# Mutating a minibinder against a GntR family regulator

The target is a transcriptional regulator of the GntR family, and the binder is a 94-residue helical minibinder.

Target sequence: MSEMNVQPVARRPHLAEHIARSLSDEIASGRLRPGDRLPTEQFLSQNFGVSRNVVREGIATLRAQGLIQSRQGVGVFVSAAPQSEEPSTQRKPTSLLDGDNTIRNMFEVRAVLESQAAALAATHMTAHKLKMIQAAVLRMQYEGEPTLDTVNADLDFHRAVAAASGNDYLETMIRTVLEPMRALITMNFARRGPVFSNIPHAARGEHEELVQALTDRNAAAARQIMGQHIVIAASRFGYDIAFF

Starting binder: GVEEVRKELKKIKKELKEIKERRRELEEEFLNGGDKKELKKELEKLLKFLLKVMRRLIKAHKDPDAGPFAEKIERLFKRGNTLIVQIYMLLAMV

Co-folded model of the target and the binder:
């Protein structure tokens, strides 16, 4: 690898996020109750060993979450309930999609659905279905310089496994969750070029193991291998997920 | 130059914030029983606009003067990627 790739772990908790979580835990435990005054920025800075700017970011996060509120000239106080980003006293429904974990949650759903689809595919495997899955694996071209087509072959592999499951609802749900993946892959390839495509090369063993489990009609192995494949894929995007 | 990249990233940040707000508005309309065909059209338009903004972010990222903005550019990619997923999932719900 002649060029340094971008960081494989793109996100770590920031110090401000750590402070926000720590204070949020104090509120959730009841050690900081509604109406209690928070310590000053200077006190928090000294006790957490961070700059005042980092403390301000942590406090701003809590305020945005509605866990605290400022009283002009008096201080910062624990509020009774989280408030939405809207300033109105009239509440609106919480967004179903607003969250910091959107992409991680998508990978978690993929792991659940696609691992089951792999197990069913192993159970219902036919020569035609296996040939379609193998064709997608062959397009990945693990040797040489990858193209966008070879990177998109990973999506075709996942679609072929879902199609082989024999469950139309499961296939439809998987295709729906995979739709944003094509856009994300295309964007990252345009951004990073061949460096991004190292992901298909690193996944060769995973794909070969899954094809073998499908060939052997081993549903339990297919389930486990696909689930772990998605855990690894999420990690390459910078997200840690669990698969049981 | 550096100032030109800075101005472009500031514009991209503003546009991503507007896209997030528009997605929330369309989600609220969906939850309140809004017209399904109109919501789909609006979401597809929003997605097209988002992808244009993200292509501009890629161009800014590749600019020789982008170095000072590496962390900001990474944060903007994370915001845009999140919005892509959120808009696609809302489309699937409509």
């Amino acid at each position: 690898m002649s060029e340094m790739n971008v960081q494989p772990v793109a996100r770590r908790p920031h110090l401000a996020e750590h402070i926000a979580r720590s204070l949020s835990d104090e509120i959730a435990s009841g050690r900081l109750r509604p109406g209690d005054r928070l310590p000053t920025e200077q006190f928090l800075s000294q006790n957490f060993g961070v700059s005042r700017n980092v403390v301000r970011e942590g406090i701003a996060t809590l305020r945005a979450q509605g866990l605290i509120q400022s009283r002009q000239g008096v201080g910062v106080f624990v509020s009774a309930a989280p408030q939405s980003e809207e300033p109105s006293t009239q509440r609106k429904p919480t967004s179903l999609l607003d969250g910091d974990n959107t992409i991680r949650n998508m990978f978690e759903v993929r792991a659940v659905l696609e691992s089951q689809a792999a197990a069913l595919a192993a159970t219902h495997m036919t020569a035609h279905k296996l040939k379609m899955i193998q064709a997608a694996v062959l397009r990945m071209q693990y040797e040489g310089e990858p193209t966008l087509d070879t990177v998109n072959a990973d999506l075709d592999f996942h679609r072929a496994v879902a199609a082989a499951s024999g469950n139309d609802y499961l296939e439809t749900m998987i295709r729906t969750v995979l739709e944003p993946m094509r856009a994300l892959i295309t964007m990252n390839f345009a951004r990073r070029g061949p460096v991004f495509s190292n992901i298909p090369h690193a996944a060769r063993g995973e794909h070969e193991e899954l094809v073998q489990a499908l060939t052997d009609r081993n549903a339990a192995a297919a389930r486990q291998i696909m689930g772990q494949h998605i855990v690894i894929a999420a990690s390459r995007f910078g997200y840690d997920i669990a698969f049981f | 130059g550096v100032e030109e990249v800075r101005k472009e990233l500031k514009k991209i940040k503003k546009e991503l914030k507007e896209i997030k707000e528009r997605r929330r508005e369309l989600e609220e309309e969906f939850l309140n029983g809004g017209d399904k065909k109109e919501l789909k059209k609006e979401l597809e338009k929003l997605l097209k606009f988002l992808l244009k903004v993200m292509r501009r972010l890629i161009k800014a990222h590749k600019d020789p003067d982008a170095g000072p903005f590496a962390e900001k550019i990474e944060r903007l990619f994370k915001r845009g990627n999140t919005l892509i997923v959120q808009i696609y999932m809302l489309l699937a719900m409509v």

The site is mostly helical. Target residues M106, P180, A183, L184 and M187 offer a nonpolar surface, with charged E179 and R191 at its margins and a loop carrying D98 and D100 nearby. The binder's second and third helices cover this surface, while its first reaches the loop.

Every structure here, and every gain, loss or lack of effect, is computed rather than measured. Each step mutates the working design, the best so far, and is judged against it.

## Step 1: H61E

Binder H61, in helix 2, rests against target R191. Changing it to glutamate is predicted to be helpful. E61 keeps the contact and adds a salt bridge, so the likely gain is a negative charge beside the positive arginine. H61E enters the working design.

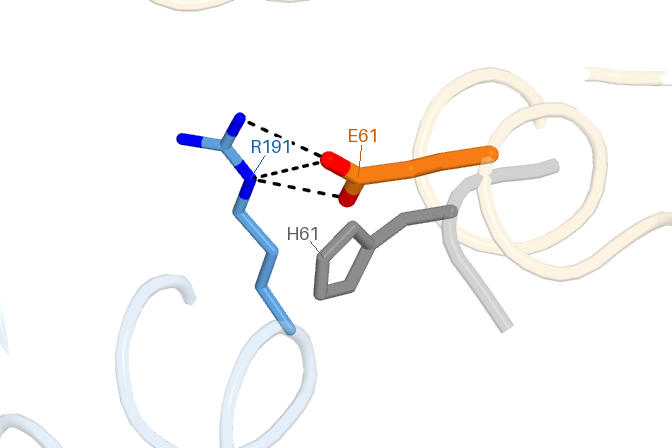
H61E beside target R191, with the old side chain gray, the new one orange and target residues blue. These views use one predicted model apiece and draw its polar contacts as dashes; only those that persist from model to model count as bonds in the text.

## Step 2: R23K

In helix 1, binder R23 hydrogen bonds to target S95 and pairs with D98. Lysine here is predicted to be harmless. The binder shifts and K23 only grazes target L97 and D98, suggesting that the arginine's bonds are dispensable. With nothing gained, R23 stays.

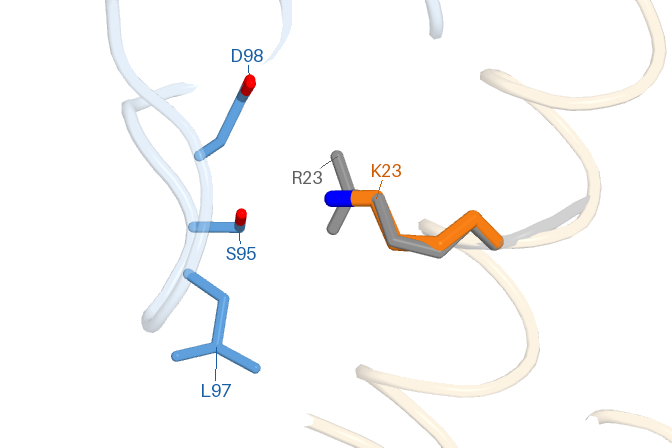
R23K near target S95, L97 and D98.

## Step 3: E27P and R55K

Binder E27 hydrogen bonds to target S95 and the L96 backbone, while R55, in helix 2, brushes target M187. The pair is predicted to be harmless and is not kept. Neither new residue holds onto the target, and binder R23 and R24 lose their salt bridges to D98. Even helix-disrupting proline is tolerated, so helix 1 probably contributes little.

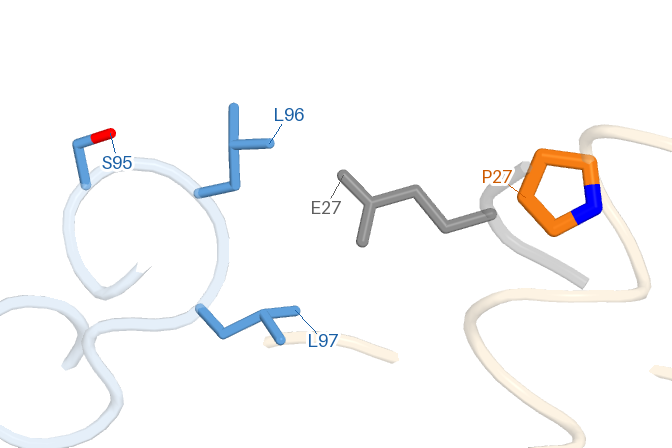
E27P near target S95, L96 and L97.

## Step 4: R23K and Q86R

R23K, at the contact with target S95 and D98, is joined by a mutation in helix 3, where Q86 hydrogen bonds to target T102 and the L97 backbone. The predicted effect is neutral, so the working design stands. R86 retains the T102 bond, while the links to L97 and D98 disappear, again suggesting that they matter little.

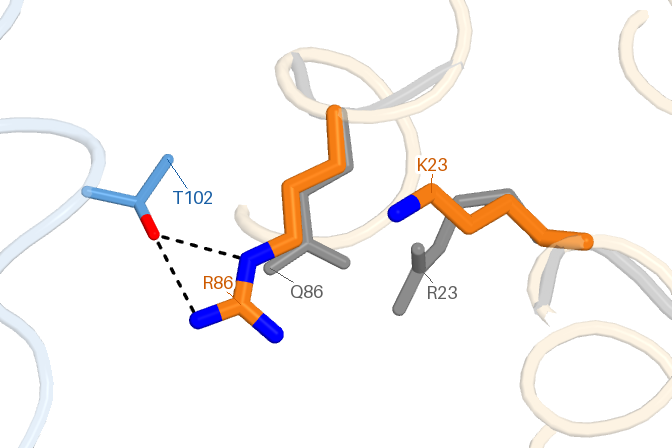
Q86R and R23K, with target T102.

## Step 5: L51F and Q86R

Binder L51, in helix 2, lies against target M187, and Q86 bonds to T102 and L97. Together these mutations are predicted to be helpful, and both are carried forward.

F51 spans target A183 and M187, and R86 adds a salt bridge with D100 to its T102 bond. As the binder resettles, it loses the D98 bridges and its E74 reaches target R31. Broader nonpolar coverage and new charge pairing are both plausible causes, but neither mutation is tested alone.

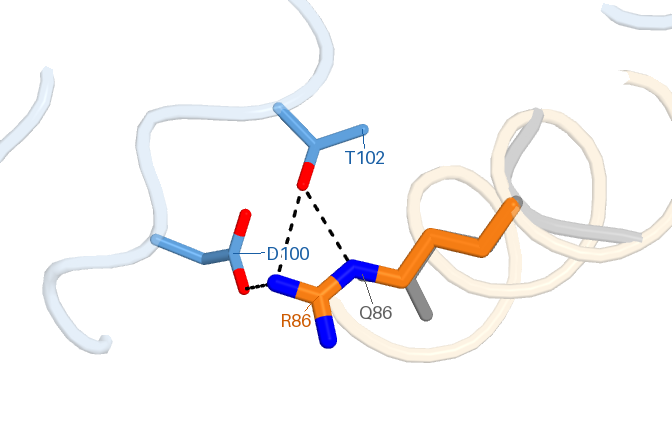
Q86R with target D100 and T102.

## Step 6: E61F and T82I

Binder E61 pairs with target R191, and T82, in helix 3, touches T102. This combination is predicted to be very harmful and is dropped. F61 still meets R191 but cannot form a salt bridge, while I82 moves onto target D100 and I103. Either the missing charge or a nonpolar group beside an aspartate could be responsible.

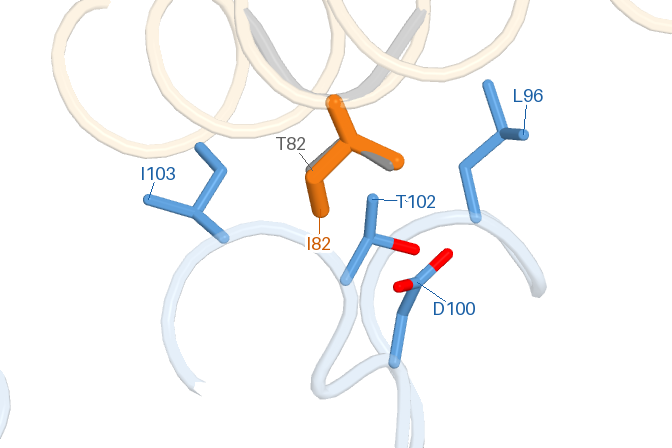
T82I among target L96, D100, T102 and I103.

## Step 7: M54R

Binder M54, in helix 2, nestles against target M187. The prediction for arginine is strongly harmful, so M54 remains. R54 still touches M187, but the binder moves and its bridges to target R31 and D100 break. A charge probably fits poorly on this nonpolar patch.

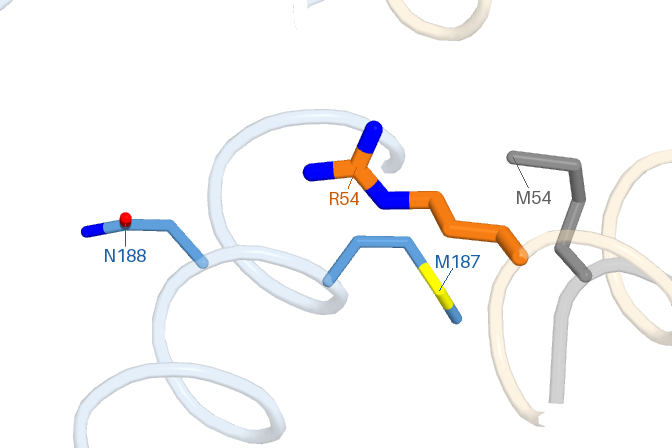
M54R beside target M187 and N188.

## Step 8: F77N and V85F

In helix 3, binder F77 leans on target R191, and V85 sits among T102, M106, P180 and L184. Mutating both is predicted to do great harm, and neither change is kept. N77 still reaches R191, and F85 additionally touches target I103 and M181. More contact need not mean a better fit: the ring at 85 may crowd its niche, or the ring at 77 may be missed.

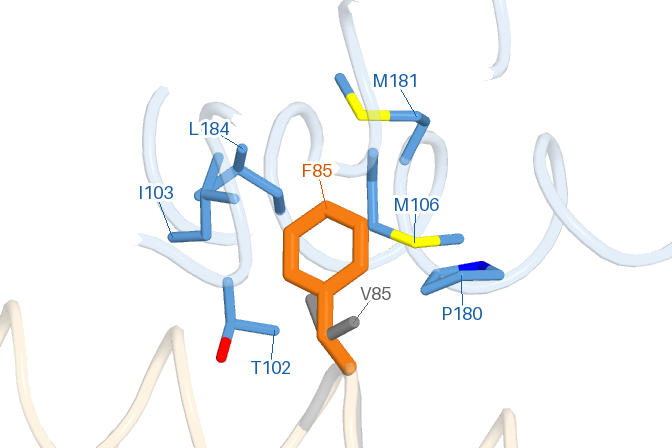
V85F among target T102, I103, M106, P180, M181 and L184.

## Step 9: E61M and T82I

Methionine replaces binder E61, the partner of target R191, and isoleucine again replaces T82, next to T102. This pair is predicted to be highly harmful and is discarded. M61 touches R191 without a salt bridge, and I82 again meets D100 and I103. Since steps 6 and 9 both remove the charge and add the isoleucine, they cannot separate the two causes.

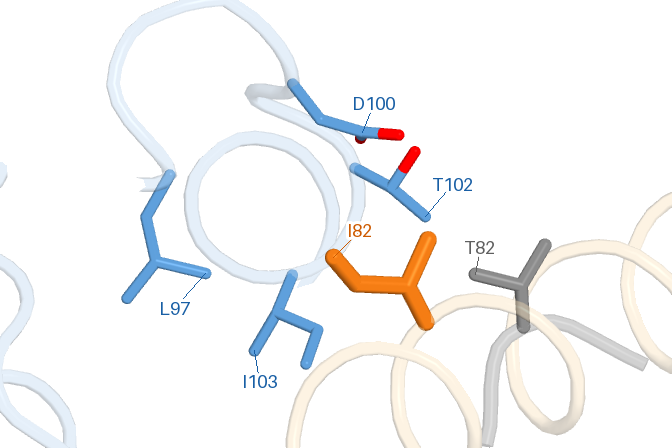
T82I near target L97, D100, T102 and I103.

## Step 10: K48A

Binder K48, in helix 2, has no lasting contact with the target. Alanine is predicted to be harmless and is not adopted. A48 makes no contact either. The bridge from binder E74 to target R31 vanishes without cost, so its loss probably explains little in other steps.

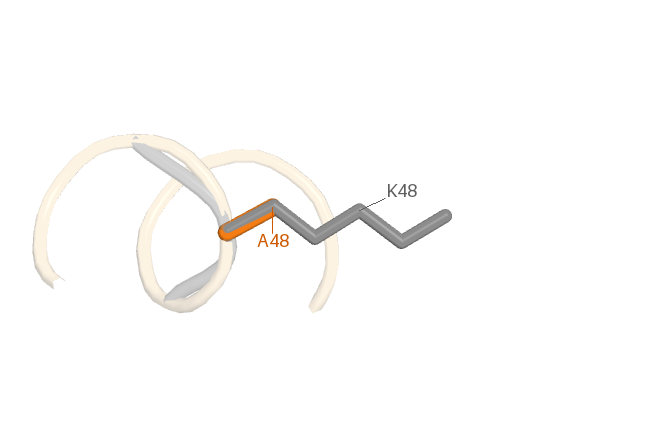
K48A, with no target residue close enough to be drawn.

## Step 11: E61Y and F77Y

Binder E61 and F77 both touch target R191, the glutamate through a salt bridge. Tyrosine at both positions is predicted to be very harmful, so the pair is set aside. Y77 gains contact with target M187 and a hydrogen bond to the N188 backbone, but Y61 forms no salt bridge and binder M54 loses M187. The missing charge, shared with steps 6 and 9, is a likely culprit.

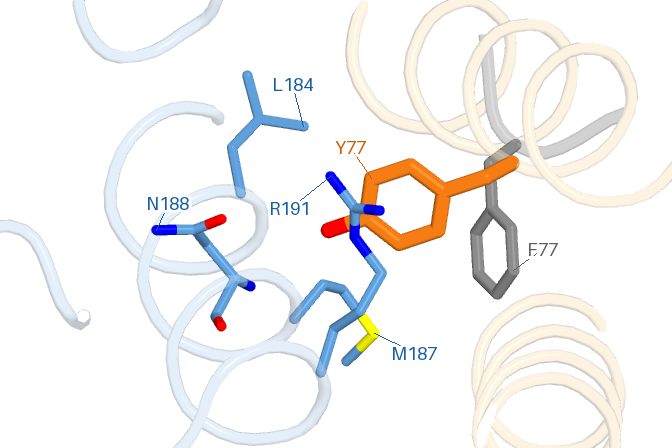
F77Y with target L184, M187, N188 and R191.

## Step 12: E74Y and A92R

In helix 3, binder E74 forms salt bridges with target R31, R191 and R192, while A92 just skims T176. The mutations are predicted to be severely harmful, and the working design is unchanged. R92 meets T176 and pairs with target E179, but Y74 loses touch with the target and binder R86 leaves D100. The new bridge probably cannot repay the loss of an acid among arginines.

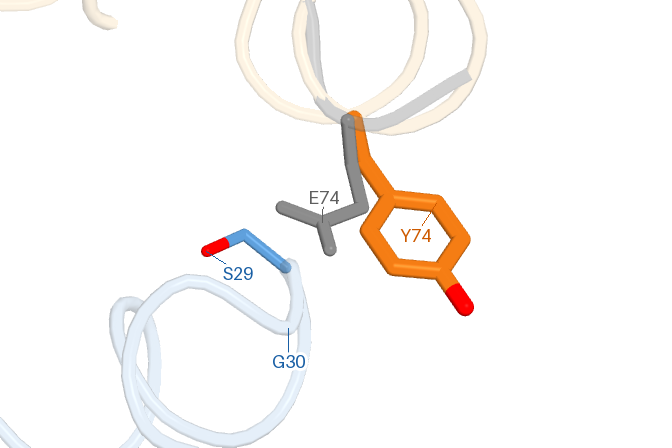
E74Y near target S29 and G30.

## Step 13: R79Y and V85I

Binder R79, in helix 3, has no stable target partner, whereas V85 fits among T102, M106, P180 and L184. A strongly harmful effect is predicted, and both mutations are left behind. Y79 stays clear of the target, and I85 trades P180 for I103. Binder T82 loses T102 and R86 loses D100. Even slight extra bulk at 85 may displace the helix, though R79Y could also contribute.

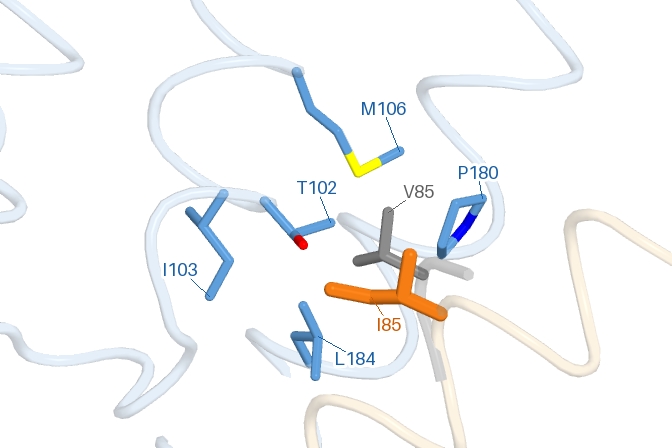
V85I among target T102, I103, M106, P180 and L184.

## Step 14: F77Y and N81Q

Binder F77 lies along target R191, and N81, a helical turn away, touches L184. These mutations are predicted to be helpful, and both join the working design.

Y77 contacts M187 and R191 and hydrogen bonds to the target's N188 side chain and the backbone of M187 and N188. The longer Q81 keeps L184 and also bonds to N188. The pair likely works by satisfying polar groups while preserving packing. Unlike in step 11, the tyrosine arrives with E61 intact.

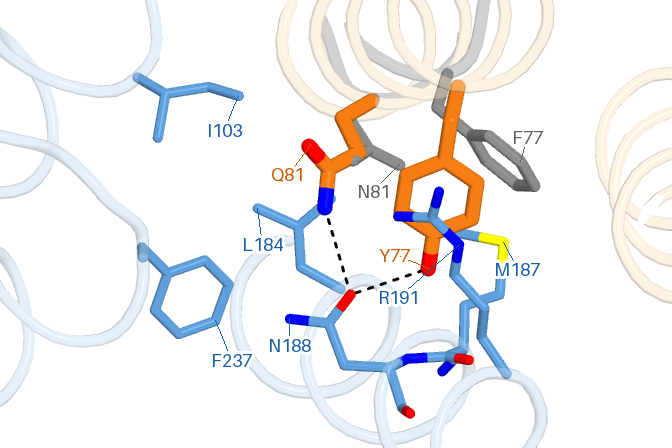
F77Y and N81Q with target residues including L184, M187, N188 and R191.

## Step 15: Y77W and R86H

Binder Y77 engages target M187, N188 and R191, while R86 hydrogen bonds to T102. The swaps are predicted to be harmless and are not retained. W77 touches the same residues and still bonds to N188, and H86 bonds to T102 and the L97 backbone. Helix 1 regains D98 as binder K62 loses its bond to target A190. Another aromatic hydrogen-bond donor seems able to serve at 77.

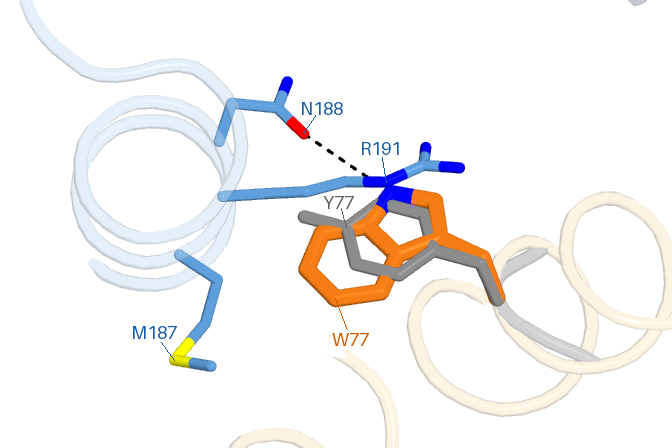
Y77W with target M187, N188 and R191.

## Step 16: Y77Q

Glutamine replaces binder Y77, which lies against target M187 and R191 and bonds to N188. This single mutation is predicted to be very harmful, so tyrosine stays. Q77 keeps only the R191 contact. Polarity alone seems insufficient, and the ring probably both supplies packing and positions the donor.

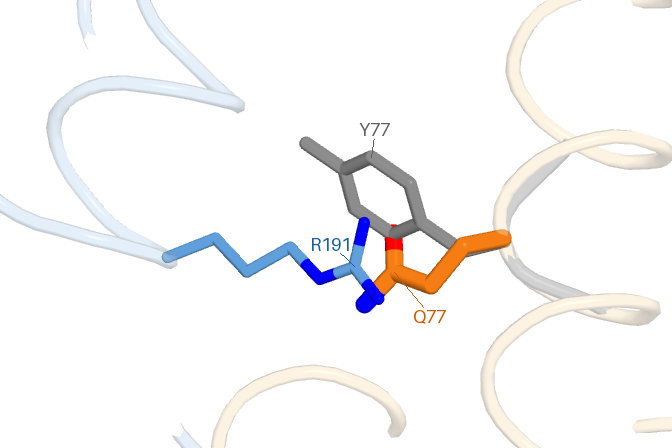
Y77Q beside target R191.

## Step 17: Y77R and V85F

Binder Y77 contacts target M187, N188 and R191, and V85 now touches T102, M106 and L184. The predicted result is strongly harmful, and neither mutation is taken up. R77 puts a positive charge beside R191, F85 exchanges L184 for P180, and binder Q81 loses its N188 bond. Repulsion, the loss of the tyrosine's bonds and crowding at 85 could all contribute.

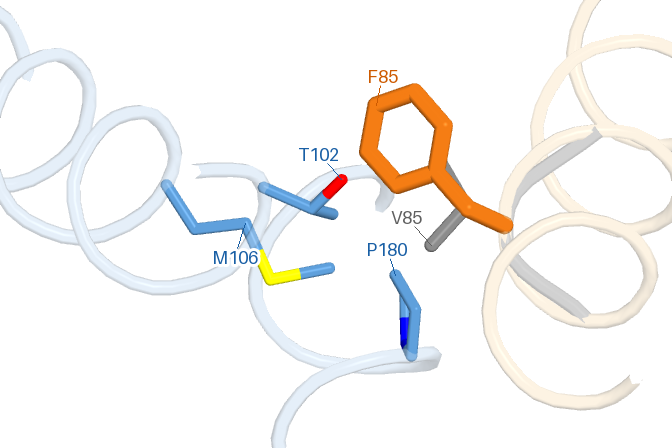
V85F with target T102, M106 and P180.

## What this target wants from a binder

The best design comes from step 14 and carries L51F, H61E, F77Y, N81Q and Q86R. It is predicted to be far better than the start, with a confidently modelled interface.

Final binder: GVEEVRKELKKIKKELKEIKERRRELEEEFLNGGDKKELKKELEKLLKFLFKVMRRLIKAEKDPDAGPFAEKIERLYKRGQTLIVRIYMLLAMV

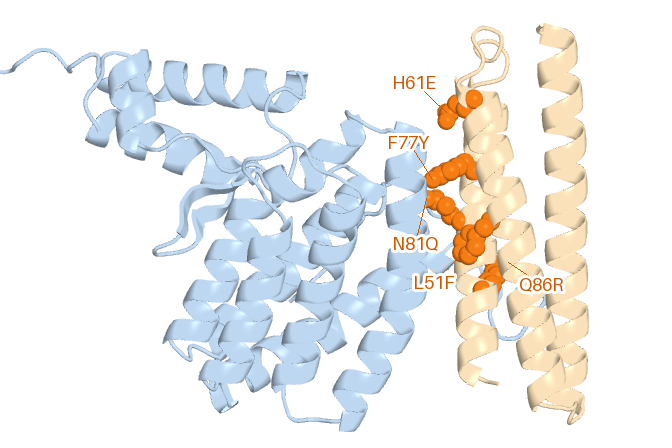
The final complex, with the target pale blue, the binder pale orange and side chains that differ from the start as orange spheres.

The predictions favor an interface carried by binder helices 2 and 3. Nonpolar F51, M54 and I84 cover target M187, with I58 against A190 and R191, and Y88 against E179 and P180. Target R191 is best met by acids at binder positions 61 and 74, although only 61 has support from a single mutation. Position 77 calls for an aromatic hydrogen-bond donor, with Q81 alongside to engage target N188. Small side chains, T82 and V85, suit the surface around target T102, while position 86 accepts several residues that bond to it. Helix 1's loop contacts appear optional.

The predictions argue against arginine at binder position 54 and glutamine at 77. Less certainly, because these changes come in pairs, they also discourage removing the acids at 61 and 74, placing a positive charge at 77, or adding bulk at 82 and 85.